User: The target is a DUF721 domain-containing protein from Bacteroidales.

Target sequence: MKRKKAEPIDNILARYLRHIGLETPLNQYRLINAWALVVGENIAKKTKDIYIKNQTLCVSLQSPALRSDLQMKRQTLIARLNATVGTQVIVDIHFT

Starting antibody Fv: VH: QVQLQESGAGLVKPSETLSLTCGVAGGSISGYFWSWIRQPPGKGLEWIGEIYDNGYTIYNPSLKSRVTISVDTSKSQFSLKLSSVTAADTAVYYCARATTDGLLSVYFGYWGQGTLVTVSS VL: DIQMTQSPSILSASVGDRVTITCRASQSIDSYLAWYQQKPGKAPTLVIYDASKLQSGVPSRFSGTESGTEFTLTISSLQPDDFATYYCQQSRAYPFTFGQGTKLEIK

In silico complex, binder last:
Amino acid sequence: MKRKKAEPIDNILARYLRHIGLETPLNQYRLINAWALVVGENIAKKTKDIYIKNQTLCVSLQSPALRSDLQMKRQTLIARLNATVGTQVIVDIHFT
Amino acid sequence: QVQLQESGAGLVKPSETLSLTCGVAGGSISGYFWSWIRQPPGKGLEWIGEIYDNGYTIYNPSLKSRVTISVDTSKSQFSLKLSSVTAADTAVYYCARATTDGLLSVYFGYWGQGTLVTVSS
Amino acid sequence: DIQMTQSPSILSASVGDRVTITCRASQSIDSYLAWYQQKPGKAPTLVIYDASKLQSGVPSRFSGTESGTEFTLTISSLQPDDFATYYCQQSRAYPFTFGQGTKLEIK
């Protein structure tokens, strides 16, 4: 086997977490916590509930206008949320 | 305050790989999206792609098959490789920081000075 | 891809003039638009974000407005420092795209 360049500590940690079955719950937790980073504090404060089910981020919002605005940007939100975690955690967002 | 500076070869032969590095000083590379943007001489701007501090990339589909963006957080650098270049890839190449602060919109408040890369025989 | 079309391509004006530059999106982009100023040999600099919000350090003679898919950058009293090329940029959807530019020249 050819030796590749030195492996970052994050990759070693990811393999260990995968081995013990904690990688997916950790990545879901990180994605939910990235919500405020991606949408900002103002929108995050207007979020009533947020969770992941079946690779879908489910978000409940206080205002119909905010919900409509975020639905129009759903693909960008999915891309940036997954990017902050470094892997595809969600494939869709459902706003209620 | 954050400062960005591009570096790399200014002349690249056709069919070879264009390679640039952006050094980031005066701020953290972590927690931000970093972009490459190019401008052919006398023409408009084209967004090439972006990278987060964890190495996750999003590319312009028009360039996706030829572009690789990477990041080295220990050196506070991110880089661009564009393979199989032609004369159409001659441009000034900029690195930039995308705003991630609470926004539905993405804009670039910090730019490098730009570096001209010429693709010529 | 969302196309951004600027008009005019070239605008000649004198110091003190009120000038407007227009950017039209090929589809709705809400307020996801930025304006940049670029002088020859220099990187672009941000002027307006979120269609109408003035970037820190930019003079108050610059303003942005929107109506439907049409966005306008206005300079209320043109100064010598304002002669440059201006670009709009949308971020409603990937890939992010720029207008082709408007060159603002001395008359």

Expert: Every structure and outcome here reflects how a prediction model sees the interface, and none is a laboratory measurement.

User: With each chain numbered sequentially, antibody residues marked H: or L: and target residues unprefixed, what does L:Y32F in CDR-L1 do?

Expert: It is predicted to bind far worse than the start, which remains the baseline. The tyrosine rests against K73, whereas the phenylalanine variant cannot be placed reliably on the target. Only the hydroxyl is removed, suggesting that it matters, though the contacts do not explain so large a drop.

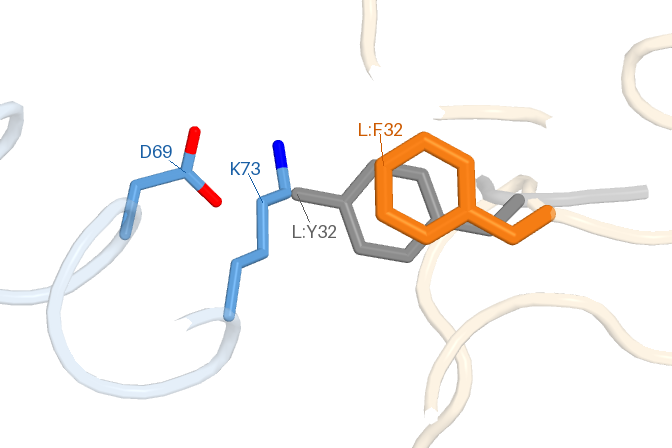
L:Y32F is shown with the old side chain in gray, the new one in orange, and target residues D69 and K73 in blue. In every panel, a dashed line is a polar contact in that particular model; the text counts only contacts that most of the models share.

User: What about H:F33Y in CDR-H1?

Expert: Computed binding goes down sharply. The phenylalanine lies against R80 and A83, and with tyrosine no dependable binding arrangement emerges. This spot may have little room for an added polar group.

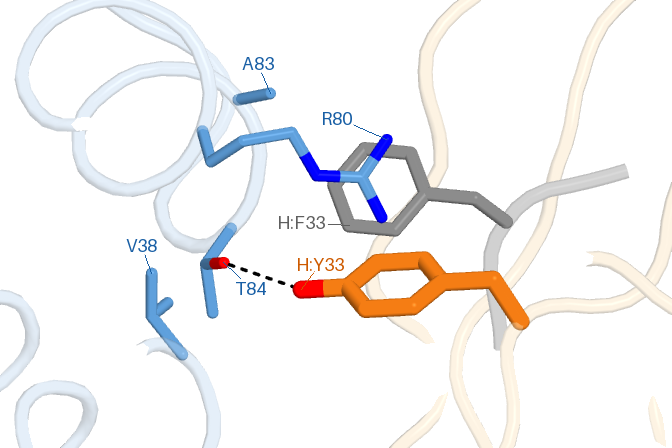
H:F33Y is shown with target residues V38, R80, A83 and T84.

User: How does H:G102N in CDR-H3 fare?

Expert: It ranks better and becomes the baseline. Glycine grazes V38, V39 and G40, and asparagine extends that light contact to L37. Nearby, H:L104 gains packing against L77, while H:V106 loses its contact with R80. The benefit may come from the loop settling differently against the target.

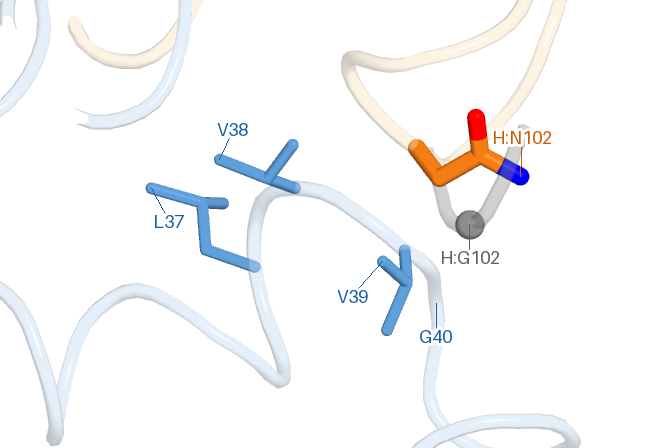
H:G102N is shown with target residues L37, V38, V39 and G40.

User: And L:A93D in CDR-L3?

Expert: The calculation favors it, so it joins H:G102N in the baseline. Both alanine and aspartate only brush Q75 and T76, and L:R92 loses its hydrogen bond to the M72 backbone. These contacts do not account for the gain.

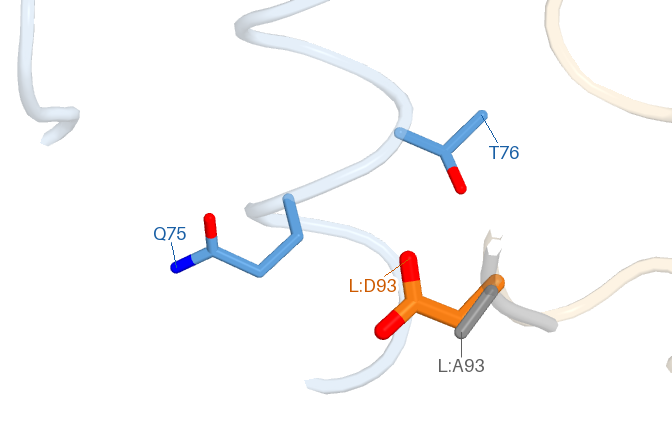
L:A93D is shown with target residues Q75 and T76.

User: What happens with L:Y32E?

Expert: This variant ranks worse and is set aside. Glutamate keeps the packing against K73 and adds a salt bridge to it. H:L104 also meets T76, and L:R92 regains its bond to the M72 backbone. However, the backbones of H:L104 and L:S91 both lose hydrogen bonds to K73. The new charge pair apparently cannot make up for disturbing how that lysine is held.

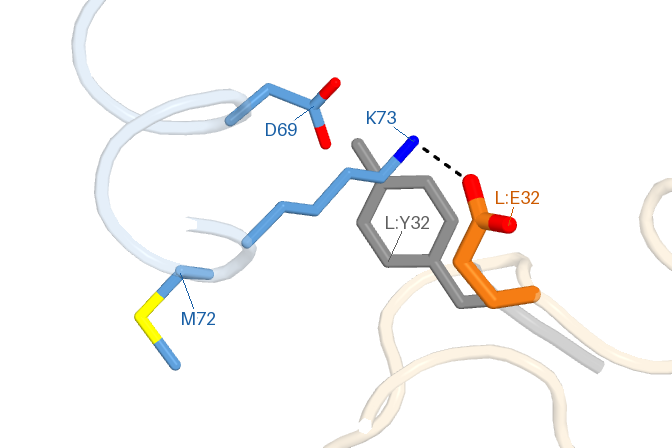
L:Y32E is shown with target residues D69, M72 and K73.

User: What does L:S28L in CDR-L1 do?

Expert: Computed binding is about the same, so serine stays. Leucine, like serine, only skims M72, so its larger hydrophobic surface finds little use. The bond from L:R92 to the M72 backbone returns without evident benefit.

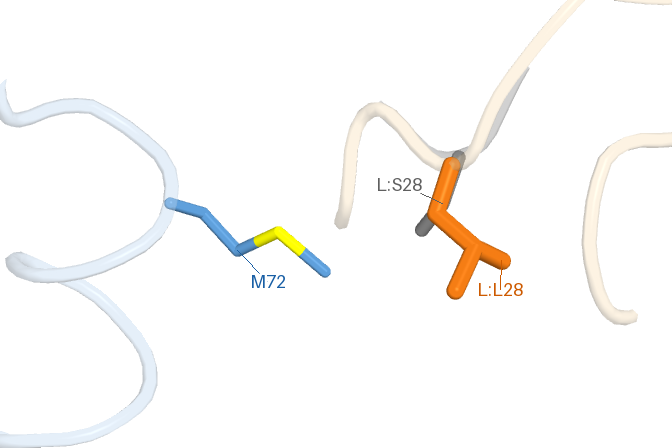
L:S28L is shown with target residue M72.

User: And L:S28T?

Expert: It ranks about level with the baseline and is not carried forward. Threonine sits more firmly against M72 than serine does, but the similar results for all three side chains suggest a tolerant position.

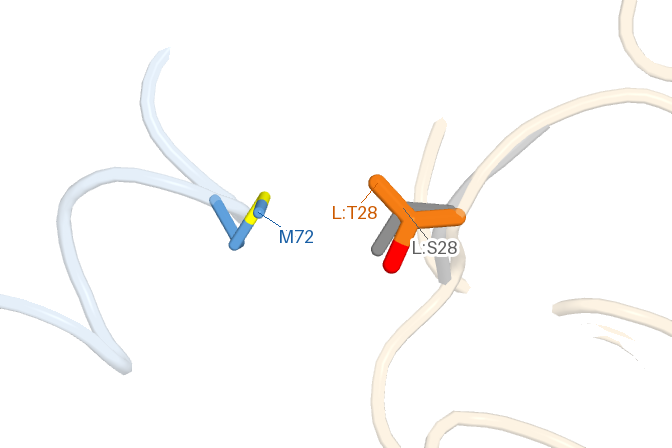
L:S28T is shown with target residue M72.

User: How does H:F33L compare?

Expert: It is strongly disfavored by the calculation. Where phenylalanine covers R80 and A83, leucine leaves the complex without a trustworthy model. Since tyrosine also fares badly, the site seems to need phenylalanine's particular flat, nonpolar shape.

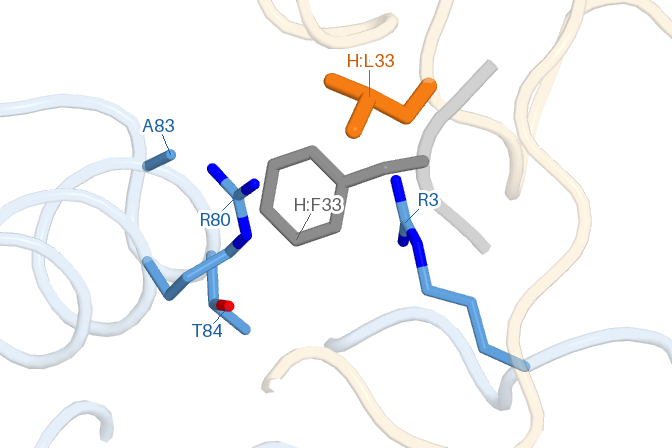
H:F33L is shown with target residues R3, R80, A83 and T84.

User: What about H:E50W in CDR-H2?

Expert: The variant is predicted to bind far worse. Glutamate forms a salt bridge with R80, while tryptophan finds no consistent partner, and the antibody shifts on the target. H:F33 leaves R80 and A83, H:Y52 leaves T84, and both meet L37 instead, as H:Y56 picks up T84. The charge pair probably helps position the heavy chain, although tryptophan's bulk may also drive the shift.

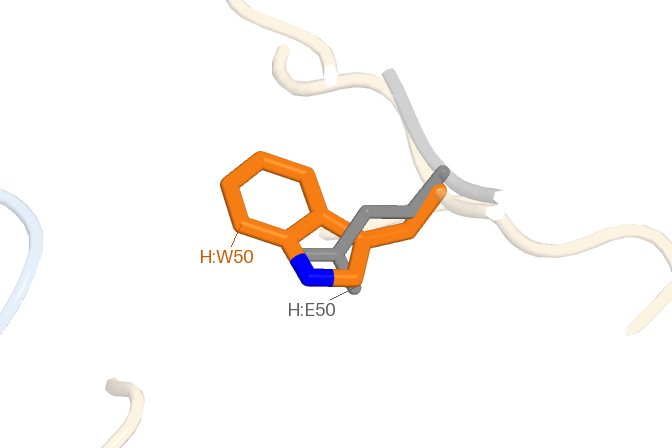
H:E50W is shown with the old binder laid onto the new pose and no target residue close enough to draw.

User: What is the result for L:Y32I?

Expert: Computed binding goes down, and tyrosine stays. Isoleucine still touches K73, but that lysine's hydrogen bonds to the H:L104 and L:S91 backbones disappear, as they do with glutamate. L:D30 no longer sits near the like-charged D69, yet any relief seems too small to compensate.

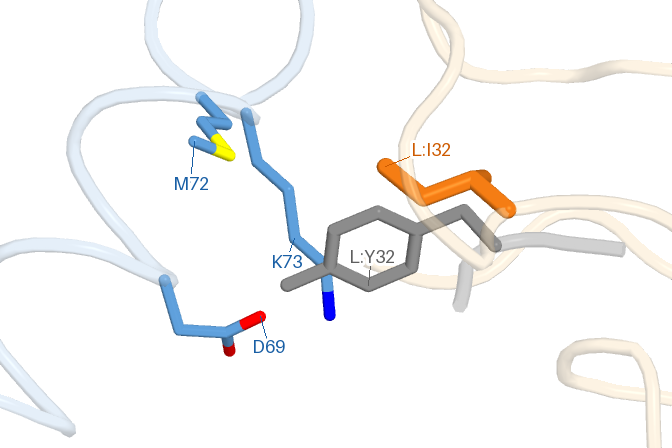
L:Y32I is shown with target residues D69, M72 and K73.

User: And H:Y52L in CDR-H2?

Expert: It ranks far worse. Tyrosine leans on T84 in the baseline, and the leucine variant has no reliable placement. A branched aliphatic side chain may be a poor substitute for the broad ring.

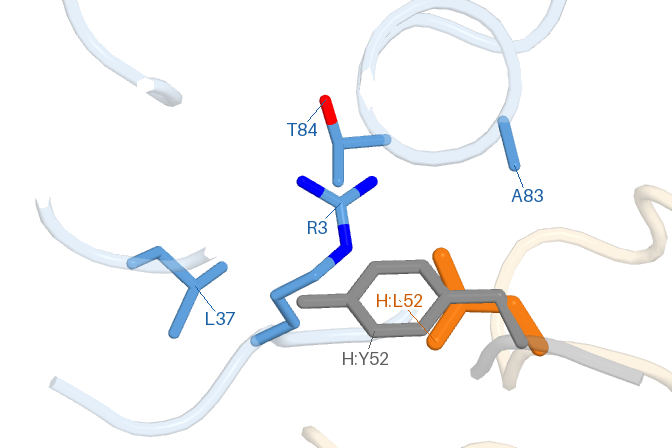
H:Y52L is shown with target residues R3, L37, A83 and T84.

User: How does L:D30N in CDR-L1 fare?

Expert: It is predicted to bind better and enters the baseline alongside H:G102N/L:A93D. Aspartate puts a negative charge beside the acidic D69. Asparagine, similar in size but neutral, donates a hydrogen bond to D69 and rests against M72. Packing also appears between H:L104 and V39 and between L:Y32 and D69. Replacing repulsion with a hydrogen bond is the likely source of the gain.

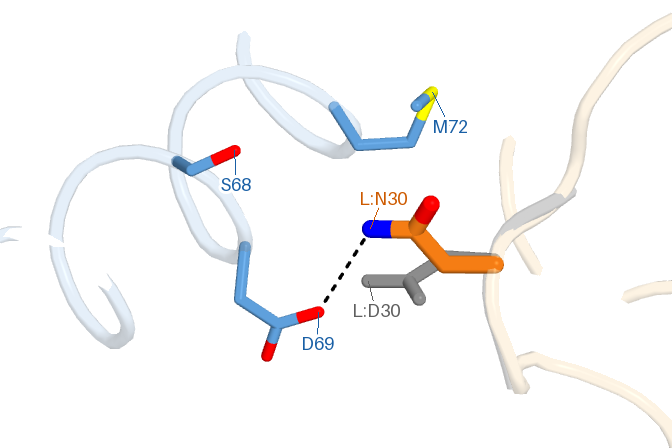
L:D30N is shown with target residues S68, D69 and M72.

User: What does L:Y32I do on this baseline?

Expert: The calculation again disfavors it. Tyrosine now hydrogen bonds to D69 and lies against both D69 and K73, while isoleucine keeps only the K73 contact. L:D93 gains packing with Q75, but H:I58 loses A79, and H:L104 loses both V39 and its backbone bond to K73. In either background, tyrosine seems to support the contacts around that lysine.

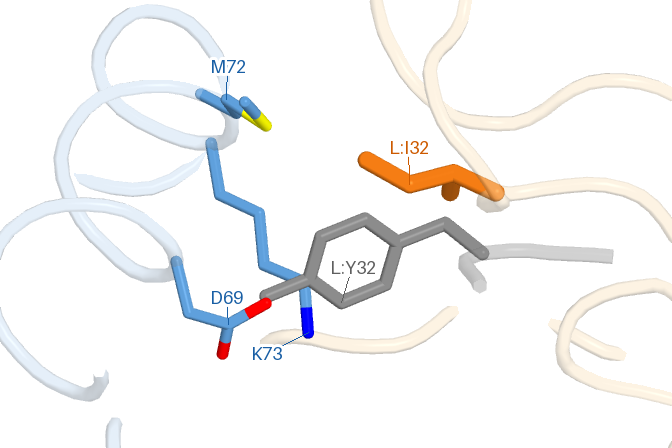
L:Y32I is shown with target residues D69, M72 and K73.

User: What about H:Y52A?

Expert: Computed binding goes down steeply. Alanine gives up the packing on T84 and scarcely reaches A83. H:Y56 gains contact with N82, while H:L103 comes away from L37. Together with the leucine result, this suggests that the position needs a large aromatic side chain.

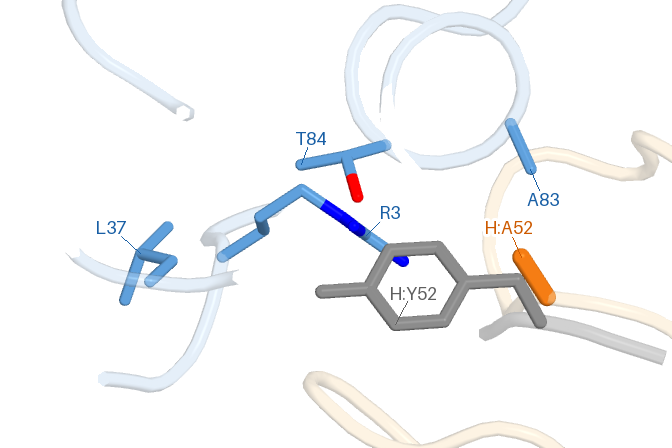
H:Y52A is shown with target residues R3, L37, A83 and T84.

User: And L:R92W in CDR-L3?

Expert: This substitution ranks far worse and is not kept. Arginine lies along M72, and its backbone hydrogen bonds to T76. Tryptophan keeps both interactions and adds packing and a backbone hydrogen bond to K73, while H:L103 gains a backbone-to-backbone bond with L37. However, H:L104 loses its bond to K73, L:N30 its packing on M72, and L:Y32 its packing on D69. The bulky ring may gain its contacts at the expense of more valuable ones nearby.

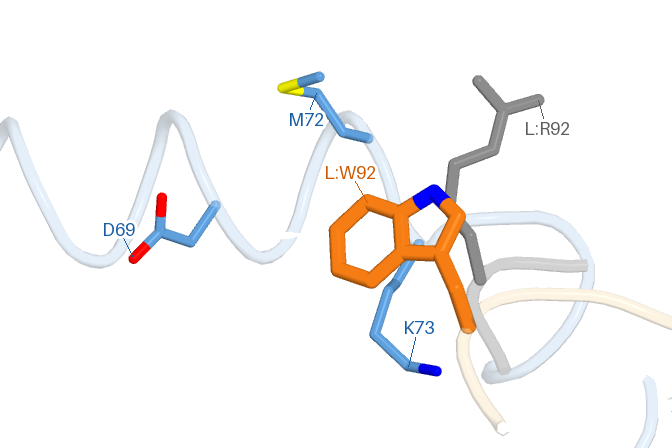
L:R92W is shown with target residues D69, M72 and K73.

User: Which design ranks best overall?

Expert: The variant carrying H:G102N/L:D30N/L:A93D, which is predicted to bind far better than the start and has a confidently modelled interface.

Its sequence: VH: QVQLQESGAGLVKPSETLSLTCGVAGGSISGYFWSWIRQPPGKGLEWIGEIYDNGYTIYNPSLKSRVTISVDTSKSQFSLKLSSVTAADTAVYYCARATTDNLLSVYFGYWGQGTLVTVSS VL: DIQMTQSPSILSASVGDRVTITCRASQSINSYLAWYQQKPGKAPTLVIYDASKLQSGVPSRFSGTESGTEFTLTISSLQPDDFATYYCQQSRDYPFTFGQGTKLEIK

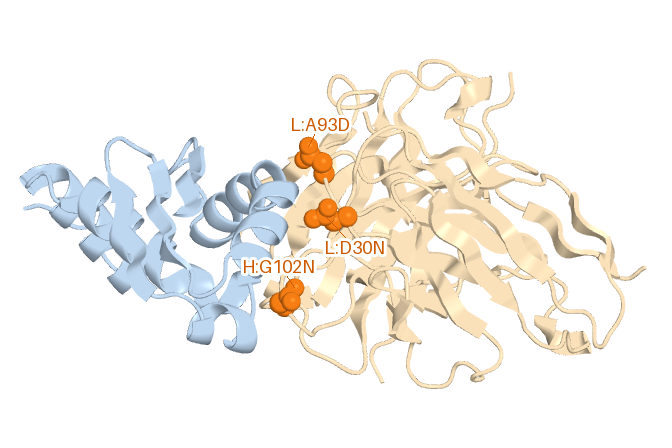
The whole final complex is shown with the target in pale blue, the binder in pale orange, and side chains that differ from the start as orange spheres.

User: What does this target want from a binder?

Expert: Around R80, A83 and T84, the predictions favor an acidic side chain flanked by aromatic rings. H:E50 pairs with R80, H:F33 covers R80 and A83, and H:Y52 rests on T84. L:Y94 also hydrogen bonds to R80 and H:Y56 reaches the loop at G86 and T87, though no variant tests those two.

Around D69, M72 and K73, they favor a neutral hydrogen bond donor at L:30, tyrosine at L:32 and arginine over tryptophan at L:92, with K73 bonded to the H:L104 and L:S91 backbones. In CDR-H3, asparagine is preferred to glycine at H:102 and ends up against V39, while H:L103 and H:L104 supply hydrophobic contact with L37, V39 and L77. Aspartate is preferred to alanine at L:93 for no clear structural reason, and L:28 accepts serine, threonine or leucine.

The predictions disfavor a negative charge beside D69, a bulky replacement for R80's acidic partner, and even conservative changes to H:F33 or L:Y32. They also weigh against removing the ring at H:52, or adding a contact to K73 at the cost of its existing hydrogen bonds.